# Designing an antibody Fv against a bacterial DNA repair protein

Target, a bacterial DNA repair protein: MTQVLSYKNYSAIFHFDAEDHIFVGHLAGITDIVSFHGESRVELIQAFEDAVDGYIELSEKHGVKPQKPYSGR

Starting Fv, with heavy chain (HC) and light chain (LC) each numbered sequentially: VH: EVQLVQSGAEVKKPGASVKVSCKASGYTFTYYDIHWVRQAPGQGLEWIGGIDPRRGRIFYRRKFQGRVTMTADTSTSTVYMELSSLRSEDTAVYYCARPPEIFINNPGYWGQGTLVTVSS VL: DVQVTQSPSSLSASVGDRVTITCRSSQSISKDNPWDTISWYLHKPGKAPQLLIYEYSKRASGVPDRFSGSGSGTDFTLTISSLQPEDFATYYCQQHRVPYTTFGQGTKVEIK

Computed backbone of the complex, before any changes:
């Protein structure tokens, strides 16, 4: 089942992998591939927020403008 | 410059444990996972698992679950991998690796490797 | 767990030859799923592995354009358009299905 998260104007899509018993997600609406995972929803949400914070900070440190999310409706 | 420097070669007996260190420098340690990959003599590369050093979250190939432990020390920018209940088939060169870019999740910067020999 | 299998296990070639290595995944891989990708590595004895191709066809920094990747579904290919002396090595395909990584068994490219 696909579900949506939001943080600092970024969205993420995630699913549960029943074979590996793990949540897997990625940032939506951008071409950069930024993925994250967690064994619980609490871990997944924390991993998502860390991924957003890291994406913004590391992009700026490397002189790369972080992509803004696709303006979805 | 990104560097991963590993501890030296080890010789162990079956049933023992080994702990290999990987010291990172030249980048912000907590922003990248560290992966562990090994190569047994005459064999291909085998991924063992990895660690998110910011949160200490560990993920393993199922084959190694119960025998492998990973820890990270952010004060020294060092990760450790410990493999227990060693068998002769655990003889291999063990590598730590970090992704090459913030947008590339593959192992890209590699340590020099640590030979672990398990013999009776 | 997803598995990847390479073909051939080894080959002999001369400088200037076109070399093709194939990688077959046990499950189909959709390019719509960014958490599941194919990459290629080069590995020489005594050296650390080197990333050549990531996300199917993207060359890593500093990798010459004679290396190219292609494929979809279950079948993926690394091509070396004109083999150079420094290209004699073992090549691995690698599937990254977040957070797990799986290497193929390797293809050894030897001088004829």
């Amino acid at each position: 089942m696909t579900q949506v998260l939001s943080y600092k104007n970024y969205s993420a899509i995630f699913h549960f992998d029943a074979e590996d018993h793990i949540f897997v997600g990625h940032l939506a609406g951008i071409t950069d591939i930024v993925s994250f995972h967690g064994e619980s929803r609490v871990e997944l949400i924390q991993a998502f927020e860390d991924a957003v914070d890291g994406y913004i900070e590391l992009s700026e440190k490397h002189g790369v403008k972080p992509q803004k999310p696709y303006s979805g409706r | 410059e990104v560097q991963l420097v590993q501890s030296g070669a080890e010789v162990k007996k079956p049933g023992a444990s080994v702990k290999v260190s990987c010291k990172a420098s030249g980048y912000t340690f907590t922003y990248y996972d560290i992966h562990w990959v090994r190569q047994a003599p005459g064999q291909g590369l085998e991924w063992i698992g990895g660690i998110d050093p910011r949160r200490g979250r560990i993920f393993y190939r199922r084959k190694f679950q119960g025998r492998v432990t990973m820890t990270a020390d952010t004060s020294t920018s060092t990760v450790y991998m410990e493999l227990s209940s060693l068998r002769s088939e655990d003889t291999a060169v063990y590598y730590c690796a970090r992704p090459p870019e913030i947008f590339i999740n593959n192992p890209g910067y590699w340590g020099q490797g640590t030979l672990v020999t398990v013999s009776s | 767990d997803v598995q990847v299998t390479q073909s051939p296990s080894s080959l002999s070639a001369s400088v200037g030859d076109r070399v093709t290595i194939t990688c077959r995944s046990s499950q189909s891989i959709s390019k719509d799923n960014p958490w599941d990708t194919i990459s290629w590595y080069l590995h020489k004895p005594g050296k650390a592995p080197q990333l050549l191709i990531y996300e199917y066809s993207k060359r890593a920094s500093g990798v010459p354009d004679r290396f190219s990747g292609s494929g979809s579904g279950t079948d993926f290919t690394l091509t070396i358009s004109s083999l150079q002396p420094e290209d004699f090595a073992t090549y691995y395909c690698q599937q990254h299905r977040v957070p797990y990584t799986t290497f193929g068994q390797g293809t050894k490219v030897e001088i004829k």

Every structure and outcome here is computed, and none has experimental confirmation.

## Round 1: HC Y31D/P100L

Q: Does HC Y31D/P100L hurt binding?

A: No, predicted binding is essentially unchanged, and the starting design remains the current lead. HC Y31 hydrogen-bonds to target E57. Aspartate instead forms a salt bridge with target K61 and a hydrogen bond to H62, perhaps an even trade. HC position 100 makes no lasting contact either way.

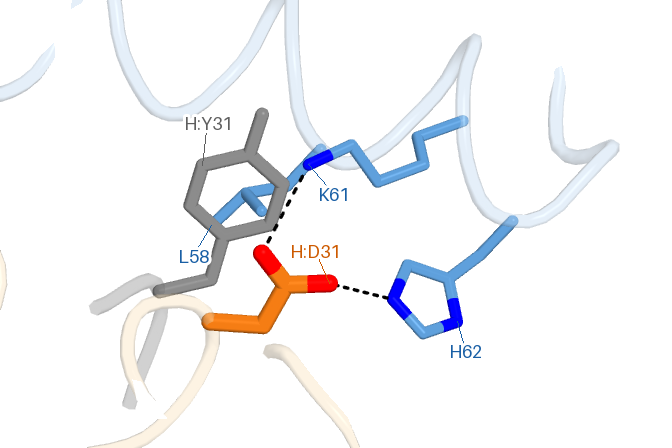
HC Y31D near target L58, K61 and H62, with the old side chain gray, the new orange and target residues blue. These views use one predicted model apiece and draw its polar contacts as dashes; the text follows the consensus of the predictions, so the two can differ.

## Round 2: LC W35Y

Q: Does LC W35Y tend to improve or spoil binding?

A: It improves predicted binding and joins the current lead. Tryptophan rests against target H15, V24 and H26. Tyrosine keeps that footing, adds target G25, and hydrogen-bonds to H26 and the I13 backbone. A ring bearing a hydroxyl seems to suit these partly polar strands.

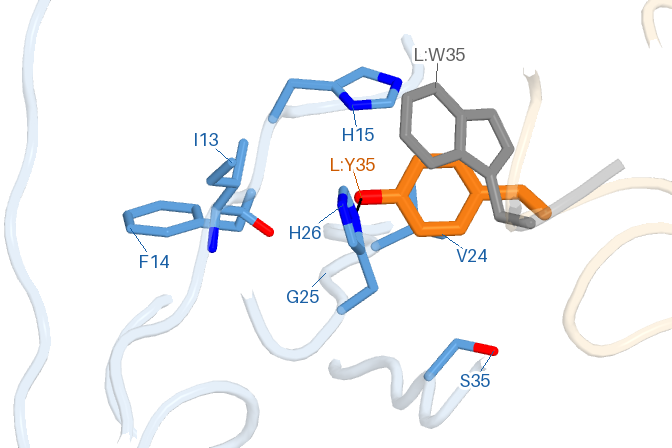
LC W35Y among target I13, H15, V24, G25 and H26.

## Round 3: HC T28S/LC P99D

Q: Is binding diminished in the HC T28S/LC P99D variant?

A: Yes, predicted binding is greatly diminished, and both replacements are dropped. Like LC P99, aspartate lies against target I22 and H37, but it brings negative charge near target D20, and the pose shifts. Repulsion is plausible, although HC T28S also loses a faint contact with target K61.

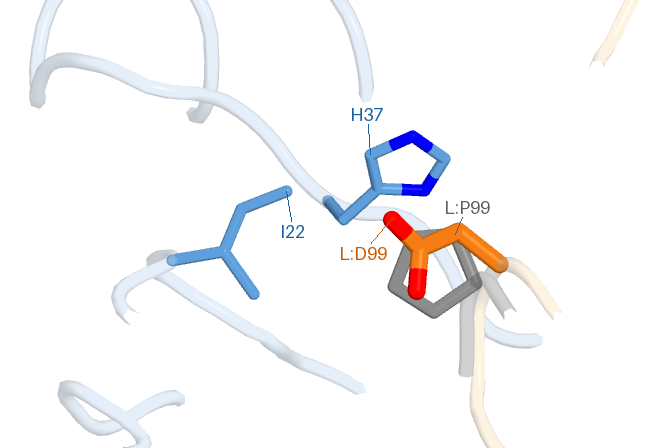
LC P99D beside target I22 and H37.

## Round 4: HC T28Q/LC R97N

Q: Does HC T28Q/LC R97N give the target a stronger partner than the current lead?

A: No, a weaker one is predicted, so the lead stands. Neutral asparagine loses the salt bridges from LC R97 to target D17 and E19, and the binder shifts. That probably matters more than HC position 28 no longer grazing target K61.

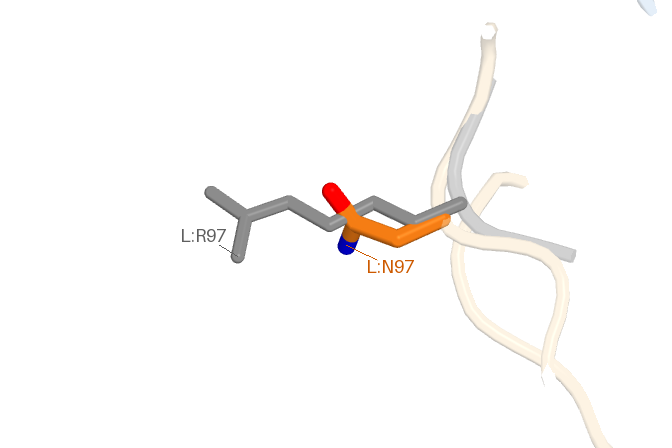
LC R97N, with no target residue close enough to draw.

## Round 5: HC Y31D/R55N

Q: What is the binding consequence of HC Y31D/R55N?

A: Reduced predicted binding, so the pair is set aside. HC D31 again exchanges target E57 for K61 and H62. HC N55 only brushes target D50, where arginine forms a salt bridge, and the pose moves. The missing charge pair is the likelier cause.

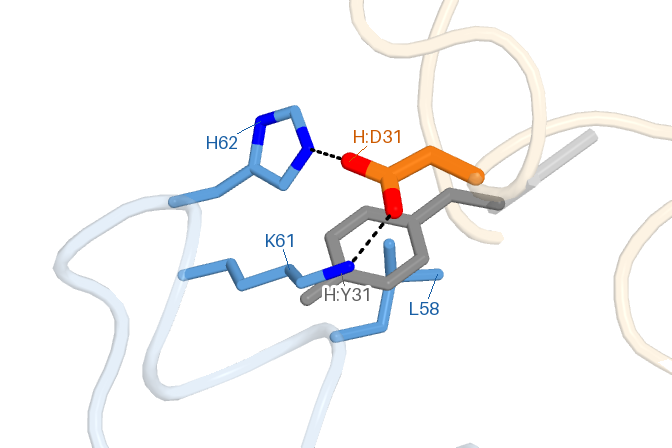
HC Y31D near target L58, K61 and H62, with the old binder overlaid on the new pose.

## Round 6: HC Y31I/R55M

Q: Does HC Y31I/R55M make this binder stickier?

A: No, it is predicted to be far less sticky and is discarded. HC I31 keeps target L58 but loses G54 and E57. HC M55 touches target D50 without pairing with its charge. Nonpolar side chains appear poorly matched to this helix's acidic residues.

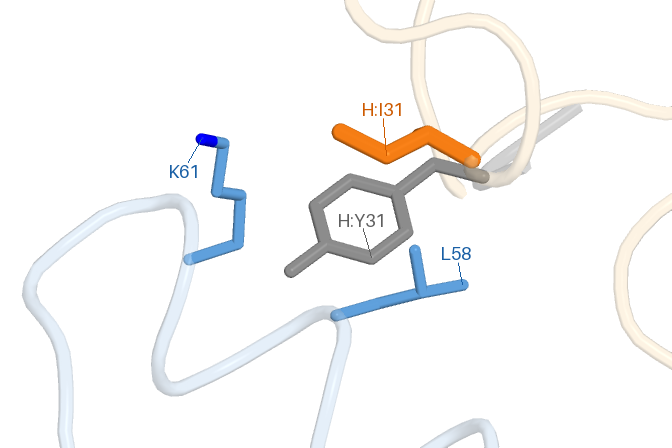
HC Y31I near target L58 and K61.

## Round 7: LC D36Y/V98F

Q: Does LC D36Y/V98F hurt binding?

A: No, it is predicted to help, and both replacements enter the current lead. LC V98 reaches only target H37, whereas phenylalanine spreads across V24, S35, F36 and H37. Fuller coverage of these strands may explain the gain. LC position 36 makes no stable contact before or after, but could contribute indirectly.

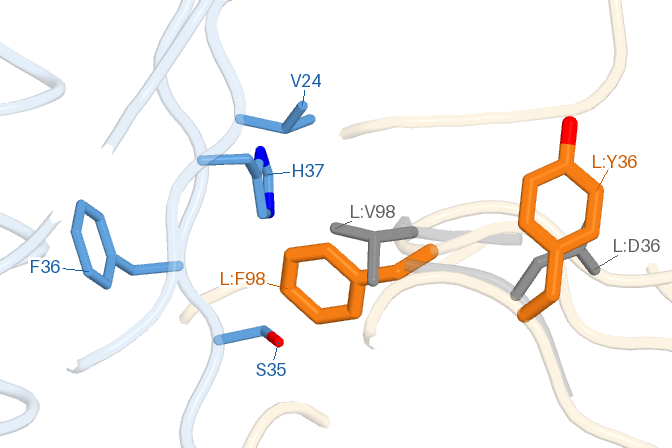
LC D36Y/V98F with target V24, S35, F36 and H37.

## Round 8: HC Y31D/F103Y

Q: Would HC Y31D/F103Y improve or spoil binding?

A: It spoils predicted binding, leaving the current lead in place. HC D31 gives up target G54 and E57 for L58, K61 and H62. HC Y103 keeps target Y55 and hydrogen-bonds to S59, but loses D32 and L58. With the pose also shifting, neither replacement can be singled out.

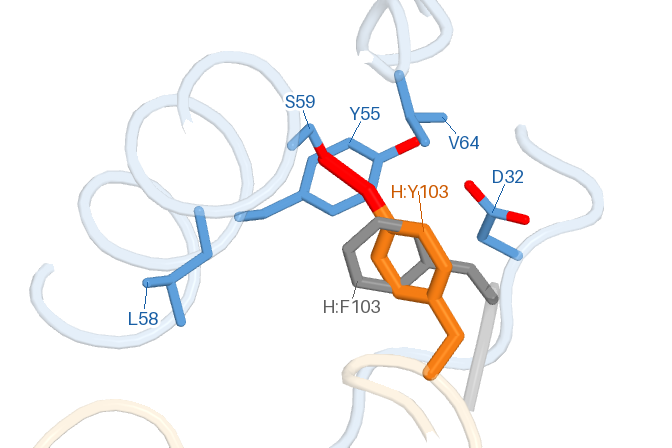
HC F103Y among target D32, Y55, L58 and S59.

## Round 9: LC Y35G

Q: Is binding diminished with LC Y35G?

A: Yes, modelled binding is diminished, so tyrosine stays. Glycine loses the packing against target H15, V24, G25 and H26, along with hydrogen bonding to H26. This supports a direct role for the tyrosine side chain.

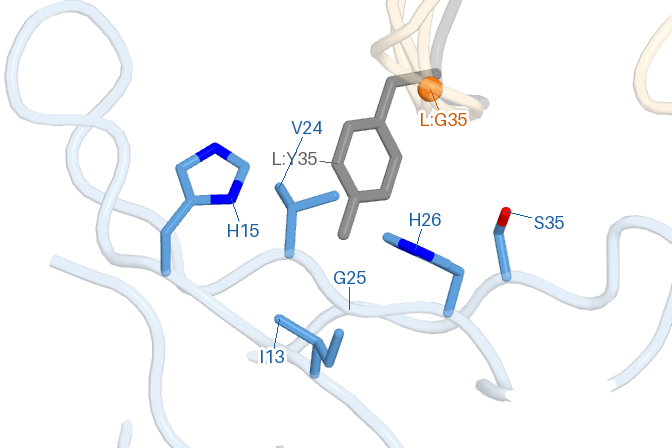
LC Y35G facing target H15, V24, G25 and H26.

## Round 10: LC Y100I

Q: Does LC Y100I make a stronger partner than the current lead?

A: No, the computed partner is weaker and is not kept. LC Y100 lies against target D20 and I22, while isoleucine just skims D20. The shorter, branched side chain apparently cannot cover the same surface.

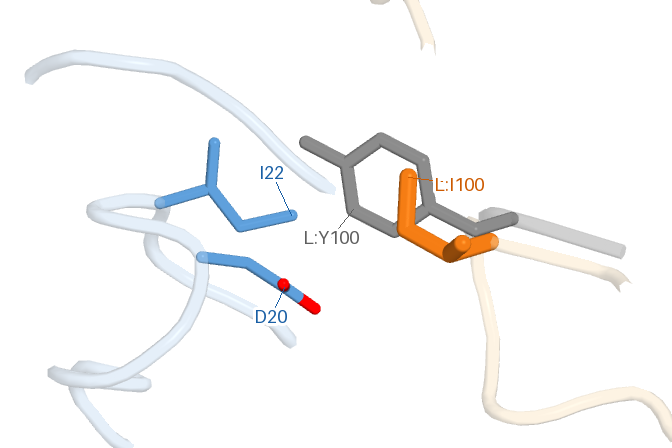
LC Y100I beside target D20 and I22.

## Round 11: LC N33L

Q: What does LC N33L mean for binding?

A: Reduced predicted binding, so asparagine remains. Neither side chain touches the target consistently, and direct contacts do not explain the result.

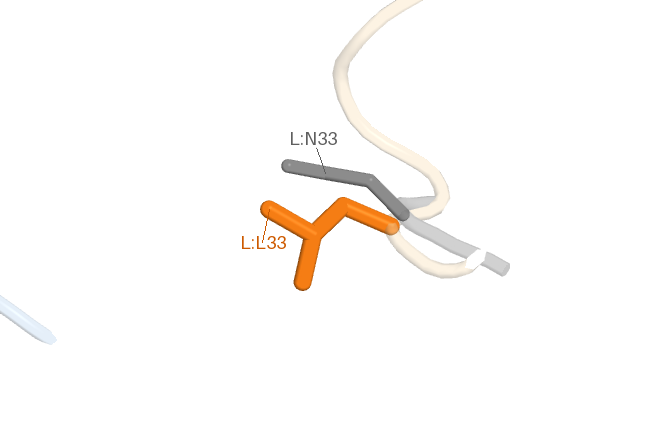
LC N33L, with no target residue within drawing distance.

## Round 12: HC R55N

Q: Does HC R55N make the binder stickier?

A: No, it is modelled as far less sticky, and arginine is retained. The salt bridge to target D50 becomes a hydrogen bond. Because this replacement comes alone, it is good evidence that a short, neutral donor cannot stand in for arginine's charge and reach.

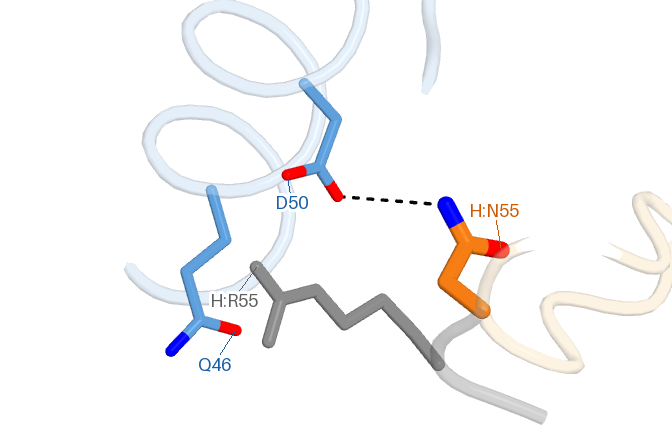
HC R55N near target Q46 and D50.

## Round 13: HC Y32H/F103Y

Q: Does HC Y32H/F103Y hurt binding?

A: No, it helps predicted binding, and both replacements join the current lead. HC H32 touches target L58 just as tyrosine does. HC Y103 retains target D32 and Y55 while losing L58 and S59. These contacts do not explain the gain, and the credit belongs to the pair.

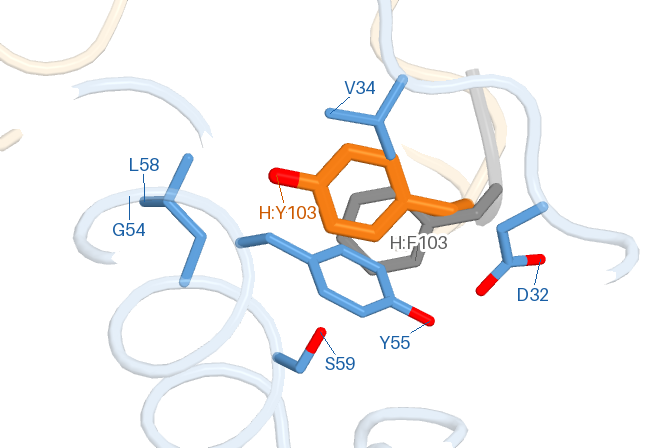
HC F103Y with target D32, Y55, L58 and S59.

## Round 14: HC Y31D/R57H

Q: Does HC Y31D/R57H tend to improve or spoil binding?

A: It badly spoils predicted binding and is dropped. HC D31 loses tyrosine's packing and hydrogen bond, and now sits near the like-charged target E57. HC H57 still hydrogen-bonds to target H37 and adds contact with E39, but loses arginine's bond to the H37 backbone. Either change could be costly.

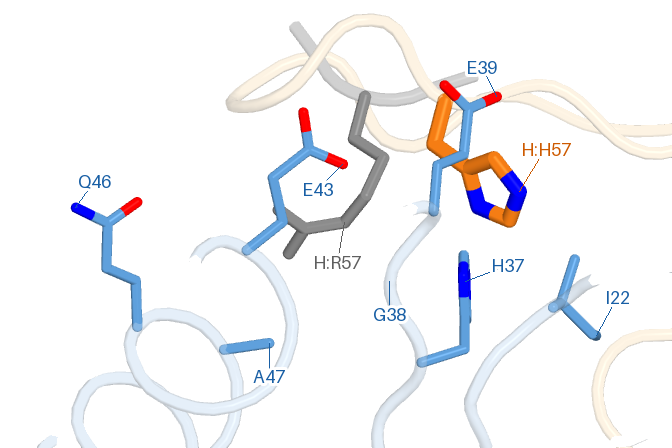
HC R57H near target H37, G38, E39 and E43.

## Round 15: HC R55N/Y103F

Q: Is binding diminished in the HC R55N/Y103F variant?

A: Yes, predicted binding falls sharply, and the current lead holds. HC position 103 contacts target D32 and Y55 with either ring. HC N55 again swaps the salt bridge to target D50 for a hydrogen bond, the probable cause given round 12.

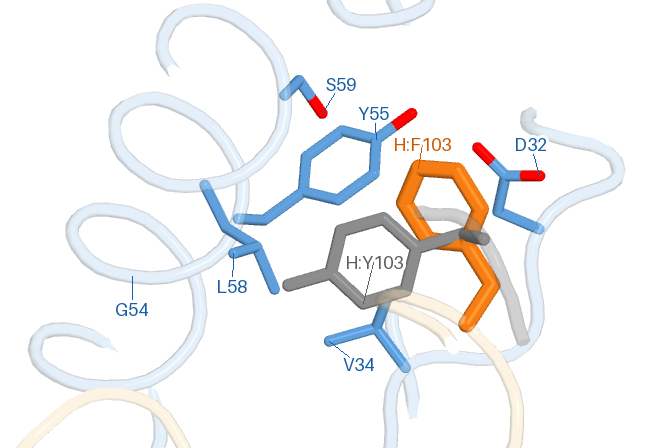
HC Y103F among target D32, Y55, L58 and S59.

## The resulting design: HC Y32H/F103Y and LC W35Y/D36Y/V98F

The best design comes from round 13 and is predicted to bind far better than the start, with a confidently modelled interface.

Its sequence: VH: EVQLVQSGAEVKKPGASVKVSCKASGYTFTYHDIHWVRQAPGQGLEWIGGIDPRRGRIFYRRKFQGRVTMTADTSTSTVYMELSSLRSEDTAVYYCARPPEIYINNPGYWGQGTLVTVSS VL: DVQVTQSPSSLSASVGDRVTITCRSSQSISKDNPYYTISWYLHKPGKAPQLLIYEYSKRASGVPDRFSGSGSGTDFTLTISSLQPEDFATYYCQQHRFPYTTFGQGTKVEIK

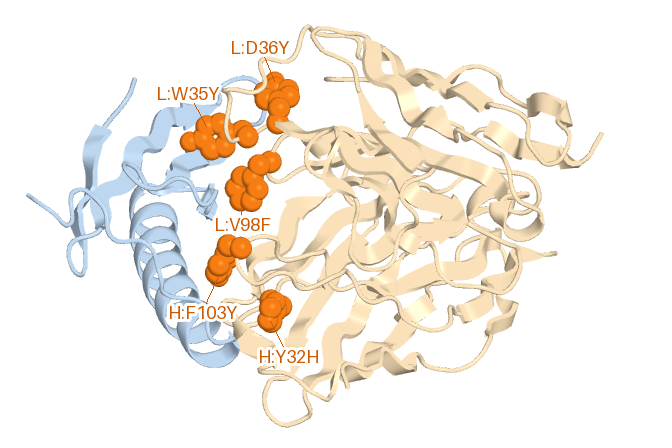
The whole complex, with the target pale blue, the binder pale orange and the replaced side chains as orange spheres.

## What this target wants

The predictions favor positive charge facing the target's acidic patches. The clearest case is HC R55 against target D50. LC R97, near target D17 and D20, probably plays a similar role.

On the target's strands, they favor aromatic rings: LC Y35 packing and hydrogen-bonding at target H26, LC Y100 beside target I22, and LC F98, introduced together with LC Y36, across target V24 and S35 to H37. Along the target helix, they favor HC H32 and Y103 as a pair, with HC Y31 retained against target E57.

The predictions argue against neutral residues at HC position 55, removing the rings at LC positions 35 and 100, and leucine at LC position 33, despite its lack of contact. Less certainly, because the evidence comes from paired replacements, they discourage placing aspartate near target D20 or E57.